Editing an antibody Fv against an RNA-directed DNA polymerase

The starting design is an antibody Fv that sits across helices and adjoining loops of an RNA-directed DNA polymerase from Pseudomonadota. The target sequence may be a single domain of that enzyme.

Target: MRQTIRGWHLQLKCDKSLADLSAMFNPILRGWHQYYGRFYESAMSAVWRHLNDYLTRWLMRKHKRRARHKTRARQALGRLAQKFPEAFWHWRLGCVPKAG

Starting design: VH: EVQLVESGGGLVQPGGSLRLSCAASGFTFSDSHMNWVRQAPGKGLEWVGEIRNKGRSYTTHYAESVKGRFTISRDDSKNSLYLQMNSLKTEDTAVYYCARYEYDPDSYPPSRLGFDPWGQGTTVTVSS VL: DIVMTQTPLSLSVTPGQPASISCKSSQSLLNEFEKTALNWVLQKPGQSPQRLIYEASKRLSGVPDRFSGSGSGTDFTLKISRVEAEDVGVYYCMQDDDPYTFGQGTKLEIK

Folding the sequences together gives this model.
């Protein structure tokens, strides 16, 4: 699972939209949760945190000044997860970035 | 069938308190984000507040007009939503609806479909 | 708060004729997922509200195709191509971008 997420890094170009990422990831995340989630909760929590970090790094690459903005990007993603609680499958489970 | 039924409305004096209930059936209540919306006599619709599901830690949000006076809670084991109203004012006179805010879980990202269902409403009258 | 302004507030229409209702928001309703956060809701006399349109233009299940929504950004329109007696009631636009606000409502009556 984590190696699959790492492979997405090269596929996640800054011209992708949040809607594109949601459409690409959610079927896979839903499938992983349905297959593994009941029996491997702690492992799945680590996968969800890893995904949030990947989304944070994607958001940094989309901004013009990406090198110095990781905390700001994580907080922005956290506010987005508050506004759209179901935009990514793992967000509906409460596995969201820190907003503040 | 998907259904919401409000109860607990009545006549109360200014400064008083009242607790409304909403009974849900026909859907998985514990997965839903729930809302209260009110309508003063002869007036339009006004959102009152929301409570999110367990996955989102039951967080609540309120309209500024009711913040600090109203408290939304839920009991997933009873499929029930509640509105505790304190320090009531004459301006709180309204029909109170409970409503589910619906997302389409089969679209990516989930489409935001608006409020459905609505209950039939329960009337609160705040008068001397 | 996002302010939603409807015009007209009252509309009287001969049966079979078209009706048009305008809604303006105080800021763009295009959200972070490139969806327009605009809904239309109908409240028939003596009834609870019912949803009609989501994402500015998409009809919900069971809504007749004589209802159509259009617009983007801050300007939105609901049209009824041929008004029927069952269409009477109050129409609200609603934004769901930050959290939820309704327009004042447009009362549709039959002449």
């Amino acid at each position: 699972m984590r190696q699959t997420i790492r492979g997405w890094h090269l596929q996640l170009k800054c011209d992708k939209s949040l809607a594109d990422l949601s459409a690409m990831f959610n079927p896979i995340l839903r499938g992983w949760h349905q297959y593994y989630g009941r029996f491997y909760e702690s492992a799945m929590s680590a996968v969800w945190r890893h995904l949030n970090d990947y989304l944070t790094r994607w958001l940094m690459r989309k901004h013009k000044r990406r090198a110095r903005h990781k905390t700001r990007a994580r907080q922005a993603l956290g506010r987005l997860a508050q506004k759209f609680p179901e935009a990514f499958w793992h967000w509906r489970l409460g596995c969201v970035p820190k907003a503040g | 069938e998907v259904q919401l039924v409000e109860s607990g409305g009545g006549l109360v004096q200014p400064g008083g308190s009242l607790r409304l209930s909403c009974a849900a059936s026909g859907f998985t209540f514990s997965d839903s984000h729930m809302n209260w919306v009110r309508q003063a006599p002869g007036k339009g619709l006004e959102w009152v507040g929301e409570i999110r599901n367990k996955g989102r830690s039951y967080t609540t949000h309120y309209a500024e007009s009711v913040k600090g006076r109203f408290t939304i809670s839920r009991d997933d084991s009873k499929n029930s939503l509640y509105l505790q109203m304190n320090s009531l004012k004459t301006e709180d006179t309204a029909v109170y609806y409970c409503a589910r805010y619906e997302y389409d879980p089969d679209s990516y990202p989930p489409s935001r479909l608006g409020f459905d269902p609505w209950g039939q409403g329960t009337t609160v009258t705040v008068s001397s | 708060d996002i302010v939603m302004t409807q015009t007209p507030l009252s509309l009287s229409v001969t049966p079979g004729q078209p009706a048009s209702i305008s809604c303006k928001s105080s800021q763009s309703l295009l959200n972070e997922f490139e969806k327009t956060a605009l809904n239309w809701v109908l409240q028939k006399p003596g009834q609870s509200p019912q949803r009609l349109i989501y994402e500015a233009s998409k009809r919900l299940s069971g809504v007749p195709d004589r209802f159509s929504g259009s617009g983007s950004g801050t300007d939105f329109t609901l049209k009824i191509s041929r008004v029927e007696a069952e269409d009477v009631g109050v129409y609200y636009c609603m934004q769901d971008d930050d959290p939820y606000t309704f327009g004042q409502g447009t009362k549709l009556e039959i002449k």

Heavy- and light-chain residues carry the prefixes H: and L:, target residues carry none, and each chain is numbered sequentially. All structures and binding outcomes here are computational estimates, not measurements.

The light chain's first loop, CDR-L1, gathers around Phe84 and its hydrophobic neighbours, while L:Glu32 and L:Asp97 form salt bridges with Lys83. CDR-H3 stretches from Glu86 to the helix bearing Ala19, Pro27 and Arg30, and CDR-H2 hydrogen-bonds to the target's backbone. Each variant is made from, and compared with, the best design so far, called the template.

1. L:F33S is predicted to impair binding severely. The phenylalanine lies against Leu18, Ala19, Leu80, Phe84, Ala87 and Phe88, whereas serine reaches only Phe84. A small polar side chain probably leaves too much of this hydrophobic patch uncovered.

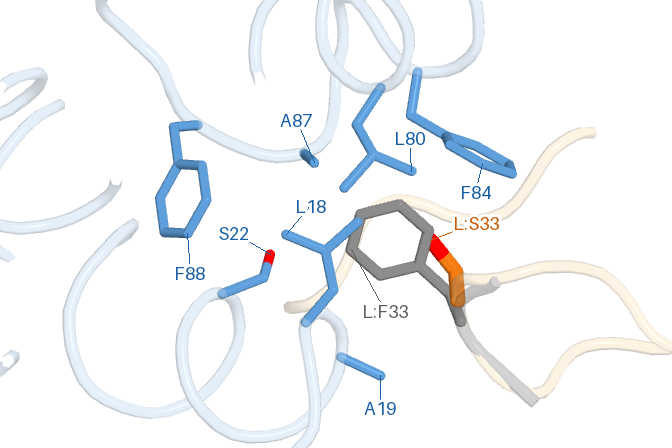
L:F33S near Leu18, Phe84 and Phe88, with the old side chain gray, the new one orange and target residues blue. These views use one predicted model apiece and draw its polar contacts as dashes; some don't hold up in repeat predictions, and the text doesn't count them.

2. With H:Y103F and L:F33L together, computed binding goes up. H:Phe103 touches Glu86 just as the tyrosine does, and L:Leu33 covers a narrower patch of Leu18, Phe84 and Ala87. Hydrogen bonds appear from H:Arg56 and H:Arg112 to the target's backbone and from L:Glu34 to Ser17, although H:Tyr108 loses its bond to Arg30. This comparison cannot divide the credit, and both edits enter the template.

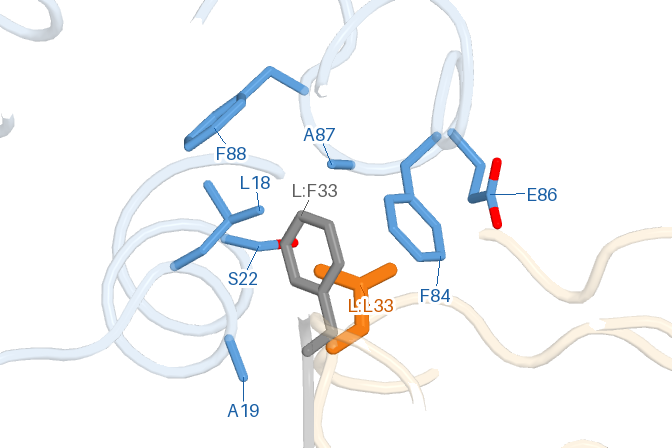
L:F33L beside Leu18, Phe84 and Ala87.

3. H:R52G leaves computed binding about the same, so the template stands. Removing this CDR-H2 arginine ends a hydrogen bond to the Gln82 backbone, and H:Arg56 lets go of Ala81 and Trp91. These bonds seem to contribute little overall, perhaps because water can replace them.

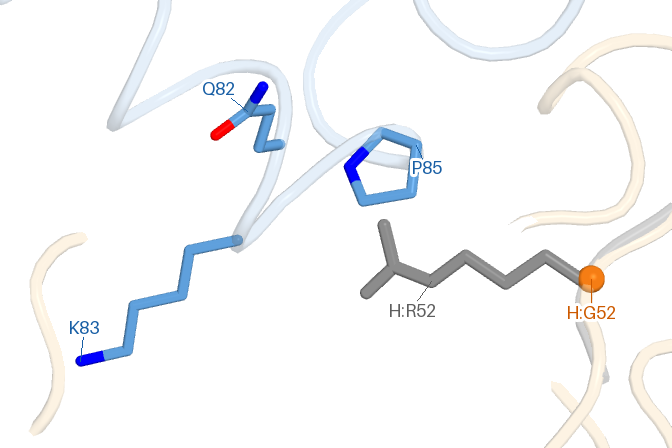
H:R52G with Gln82, Lys83 and Pro85.

4. Combining H:P110S, H:R112Q and L:L33D sends computed binding sharply down. The variant cannot be placed reliably on the target, so any explanation rests on the template, where H:Pro110 touches Glu86, H:Arg112 forms a salt bridge with it, and L:Leu33 meets the hydrophobic patch. Neutralizing the arginine and putting a carboxylate among nonpolar residues are both plausible costs.

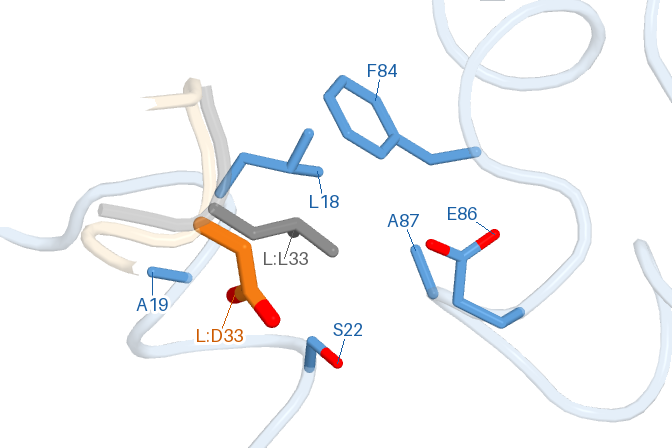
L:L33D laid onto the template's pose, near Leu18, Phe84 and Ala87.

5. H:P109Y, H:R112L and L:E32G are predicted to impair binding greatly, and no dependable pose emerges. In the template, H:Pro109 rests against Ala19 and Ser22, H:Arg112 pairs with Glu86, and L:Glu32 pairs with Lys83. Leucine and glycine cannot sustain those charge pairs, and tyrosine may be too bulky for the proline's place.

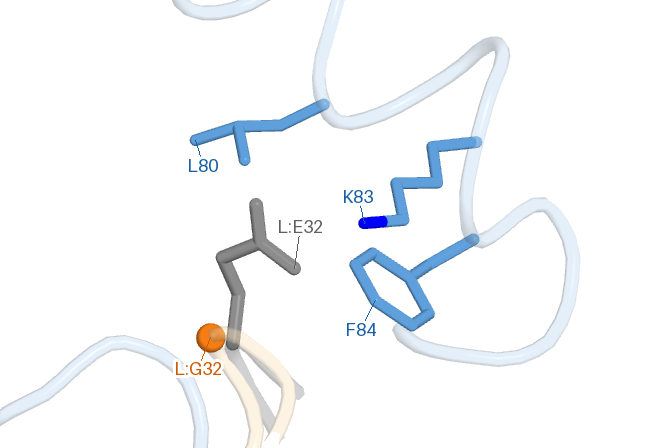
L:E32G superimposed on the template's pose, with Leu80, Lys83 and Phe84.

6. Computed binding goes down with H:P110Y and L:E34M. The tyrosine keeps the proline's contact with Glu86 and also reaches Arg92, but the methionine gives up the glutamate's hydrogen bond to Ser17 and contact with Ala19. Removing a negative charge near Asp20 apparently does not compensate, and either edit could be responsible.

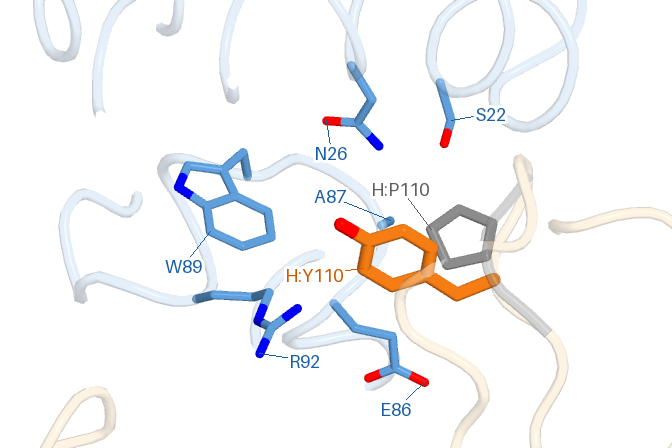
H:P110Y among Glu86, Trp89 and Arg92.

7. The set H:Y108V, H:R112Y and L:E32A brings a large fall in computed binding. Valine preserves the contacts with Ala23 and Pro27. H:Tyr112, however, offers Glu86 a hydrogen bond in place of a salt bridge, and L:Ala32 retains Phe84 while losing Leu80 and Lys83. The missing charge pairs are the likeliest cause, though neither is tested alone.

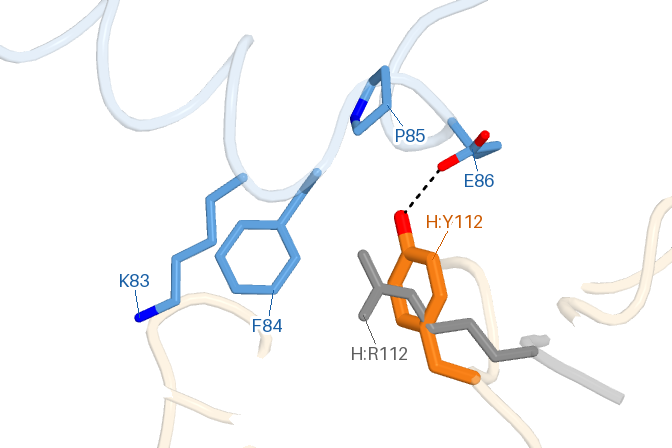
H:R112Y next to Lys83, Phe84 and Glu86.

8. H:F103A is predicted to impair binding. The ring leans against Glu86, while alanine makes no lasting contact with the target, and H:Pro109 also parts from Ser22. Bulk here probably both covers Glu86 and helps support CDR-H3.

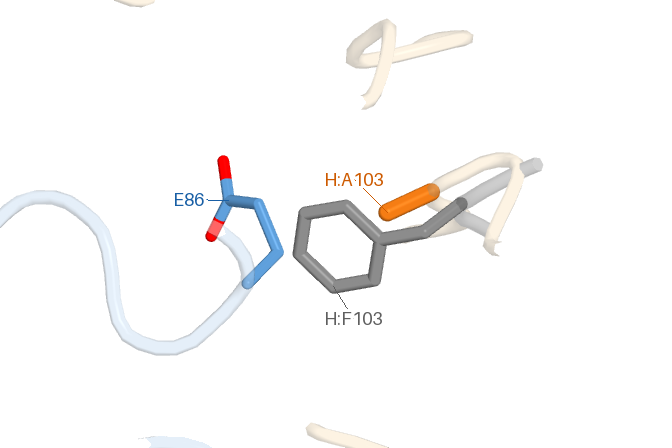
H:F103A beside Glu86.

9. When H:F103L, H:D106R and L:L33I are combined, computed binding drops steeply. H:Leu103 still meets Glu86, but the charge reversal at H:106 removes the salt bridge to Arg30, and L:Ile33, which branches closer to the backbone than leucine, misses Ala87. The bridge between H:Arg112 and Glu86 also disappears. Lost charge pairing and a poorer hydrophobic fit may both contribute.

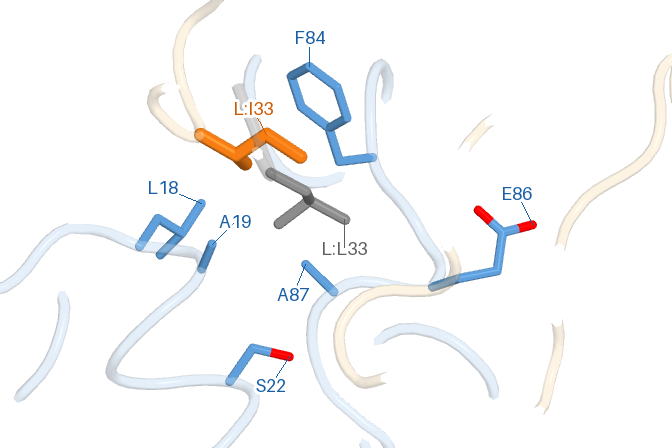
L:L33I with Leu18, Phe84 and Ala87.

10. H:P110H lowers computed binding. Histidine keeps the contact with Glu86, adds a hydrogen bond to it and reaches Trp89. Elsewhere, H:Asp106 loses its salt bridge to Arg30, and H:Arg112 and H:Arg56 lose their bonds to the Lys83 and Trp91 backbones. Proline restricts backbone rotation, so its value may lie in positioning the rest of the loop.

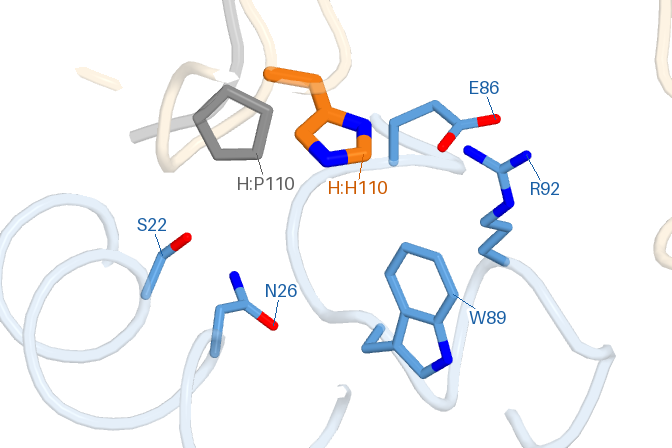
H:P110H near Glu86, Trp89 and Arg92.

11. H:P105V is predicted to improve binding. The proline simply touches Arg30, whereas valine hydrogen-bonds to that residue through its backbone and lies against Trp89. H:Tyr108 also recovers its contact with Asn26 and its bond to Arg30. This part of CDR-H3 may settle more comfortably without the proline ring, and the edit joins the template.

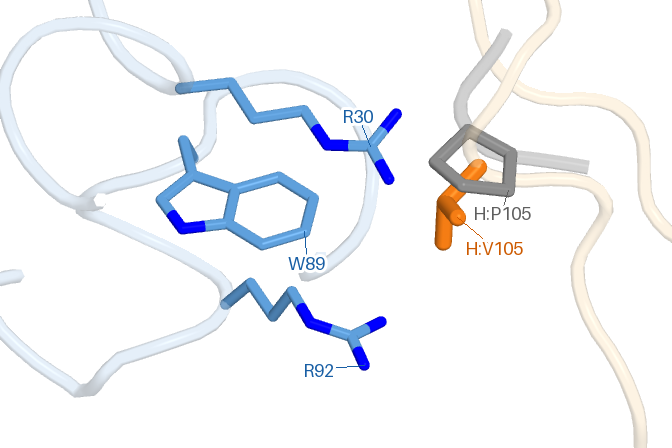
H:P105V with Arg30, Trp89 and Arg92.

12. L:L33F restores the starting residue, and computed binding goes far down. The ring gains Ala19 and loses Glu86, a local exchange that hardly explains so large a change. Farther away, H:Val105 loses its Arg30 bond and Trp89 contact, suggesting that the larger side chain alters how the Fv sits. In this background, the predictions clearly prefer leucine.

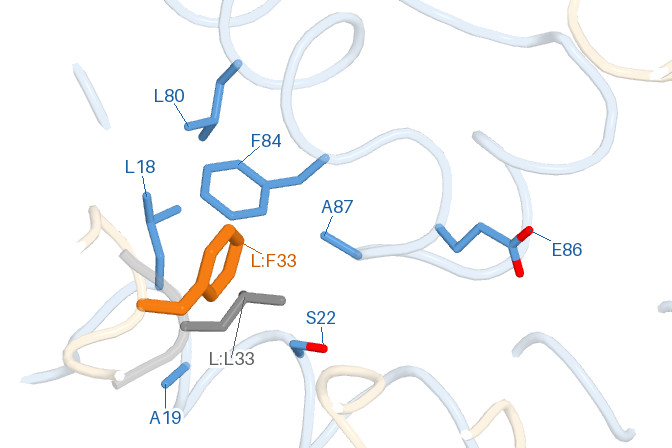
L:L33F among Leu18, Ala19, Phe84 and Ala87.

13. Together, H:R56L, H:P110N and L:E32G are predicted to impair binding heavily. The variant's placement is too uncertain for its contacts to be read. Judging from the template, it forfeits the arginine's bonds to the Ala81 and Trp91 backbones, the rigid proline beside Glu86, and the glutamate's salt bridge to Lys83.

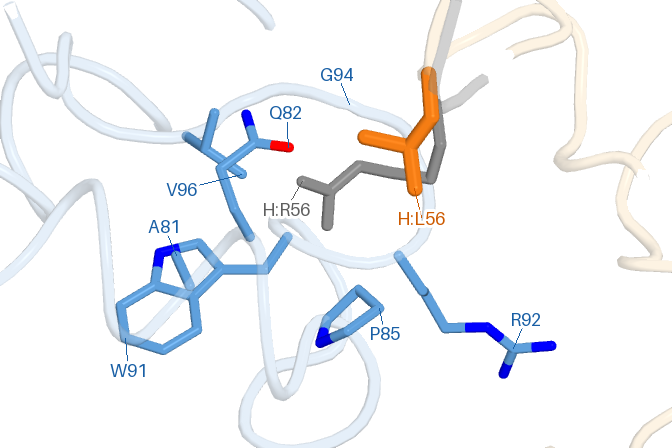
H:R56L overlaid on the template's pose, near Ala81, Pro85 and Trp91.

14. With H:R56F, H:F103N and H:P109M, computed binding falls a long way. H:Phe56 trades backbone hydrogen bonds for broad contact that includes Trp91, Arg92 and Val96. H:Asn103 leaves Glu86 to bond with Arg92, and H:Met109 abandons Ala19 and Ser22. The Fv shifts, and H:Val105 and H:Asp106 lose their bonds to Arg30. The new contacts around Arg92 seem a poor substitute for the hold of CDR-H3 on the helix.

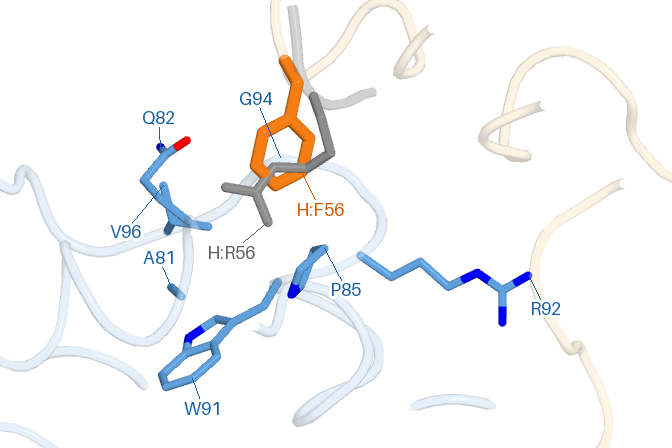
H:R56F with Pro85, Trp91, Arg92 and Val96.

15. Computed binding goes up with H:H33F, H:G55P and H:Y108R. In CDR-H1, H:Phe33 rests on Pro85, which the histidine only grazes, and H:Pro55 makes fuller contact with Leu93 than glycine does. H:Arg108 keeps Ala23 and Pro27 but gives up Asn26 and the Arg30 hydrogen bond. Added nonpolar contact may explain the gain, though no edit is isolated, and all three are carried forward.

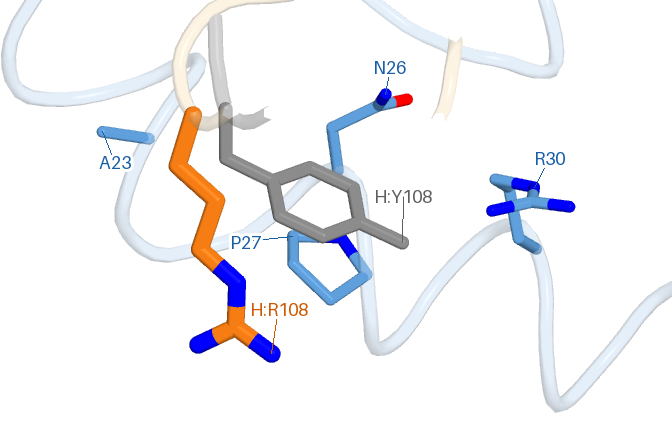
H:Y108R alongside Ala23, Asn26, Pro27 and Arg30.

Variant 15 is the best design overall, with a confidently modelled interface and predicted binding far better than that of the start. It carries H:H33F, H:G55P, H:Y103F, H:P105V, H:Y108R and L:F33L.

Final design: VH: EVQLVESGGGLVQPGGSLRLSCAASGFTFSDSFMNWVRQAPGKGLEWVGEIRNKPRSYTTHYAESVKGRFTISRDDSKNSLYLQMNSLKTEDTAVYYCARYEFDVDSRPPSRLGFDPWGQGTTVTVSS VL: DIVMTQTPLSLSVTPGQPASISCKSSQSLLNELEKTALNWVLQKPGQSPQRLIYEASKRLSGVPDRFSGSGSGTDFTLKISRVEAEDVGVYYCMQDDDPYTFGQGTKLEIK

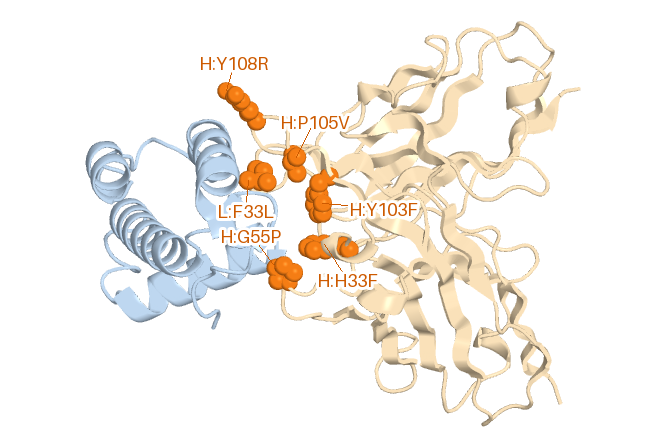
The final complex, with the target pale blue, the binder pale orange and side chains that differ from the start as orange spheres.

For this target, the predictions favor a well-fitted hydrophobic contact surrounded by complementary charges. The patch formed by Leu18, Phe84 and Ala87 is best served by leucine at L:33, with phenylalanine and serine both poorer choices. The favored designs keep L:Glu32 and L:Asp97 opposite Lys83, H:Asp106 opposite Arg30, and H:Arg112 opposite Glu86, although the evidence comes from combined edits and L:Asp97 is never varied.

In CDR-H3, the predictions favor phenylalanine at H:103, valine at H:105 and proline at H:110, with less direct support for proline at H:109. Nonpolar residues at H:33 and H:55, facing Pro85 and Leu93, are favored as a set with arginine at H:108, while H:Arg52 appears dispensable. The changes to avoid are polar residues on the hydrophobic patch, broken charge pairs, and larger side chains that gain local contacts while loosening the hold of CDR-H3 on Arg30.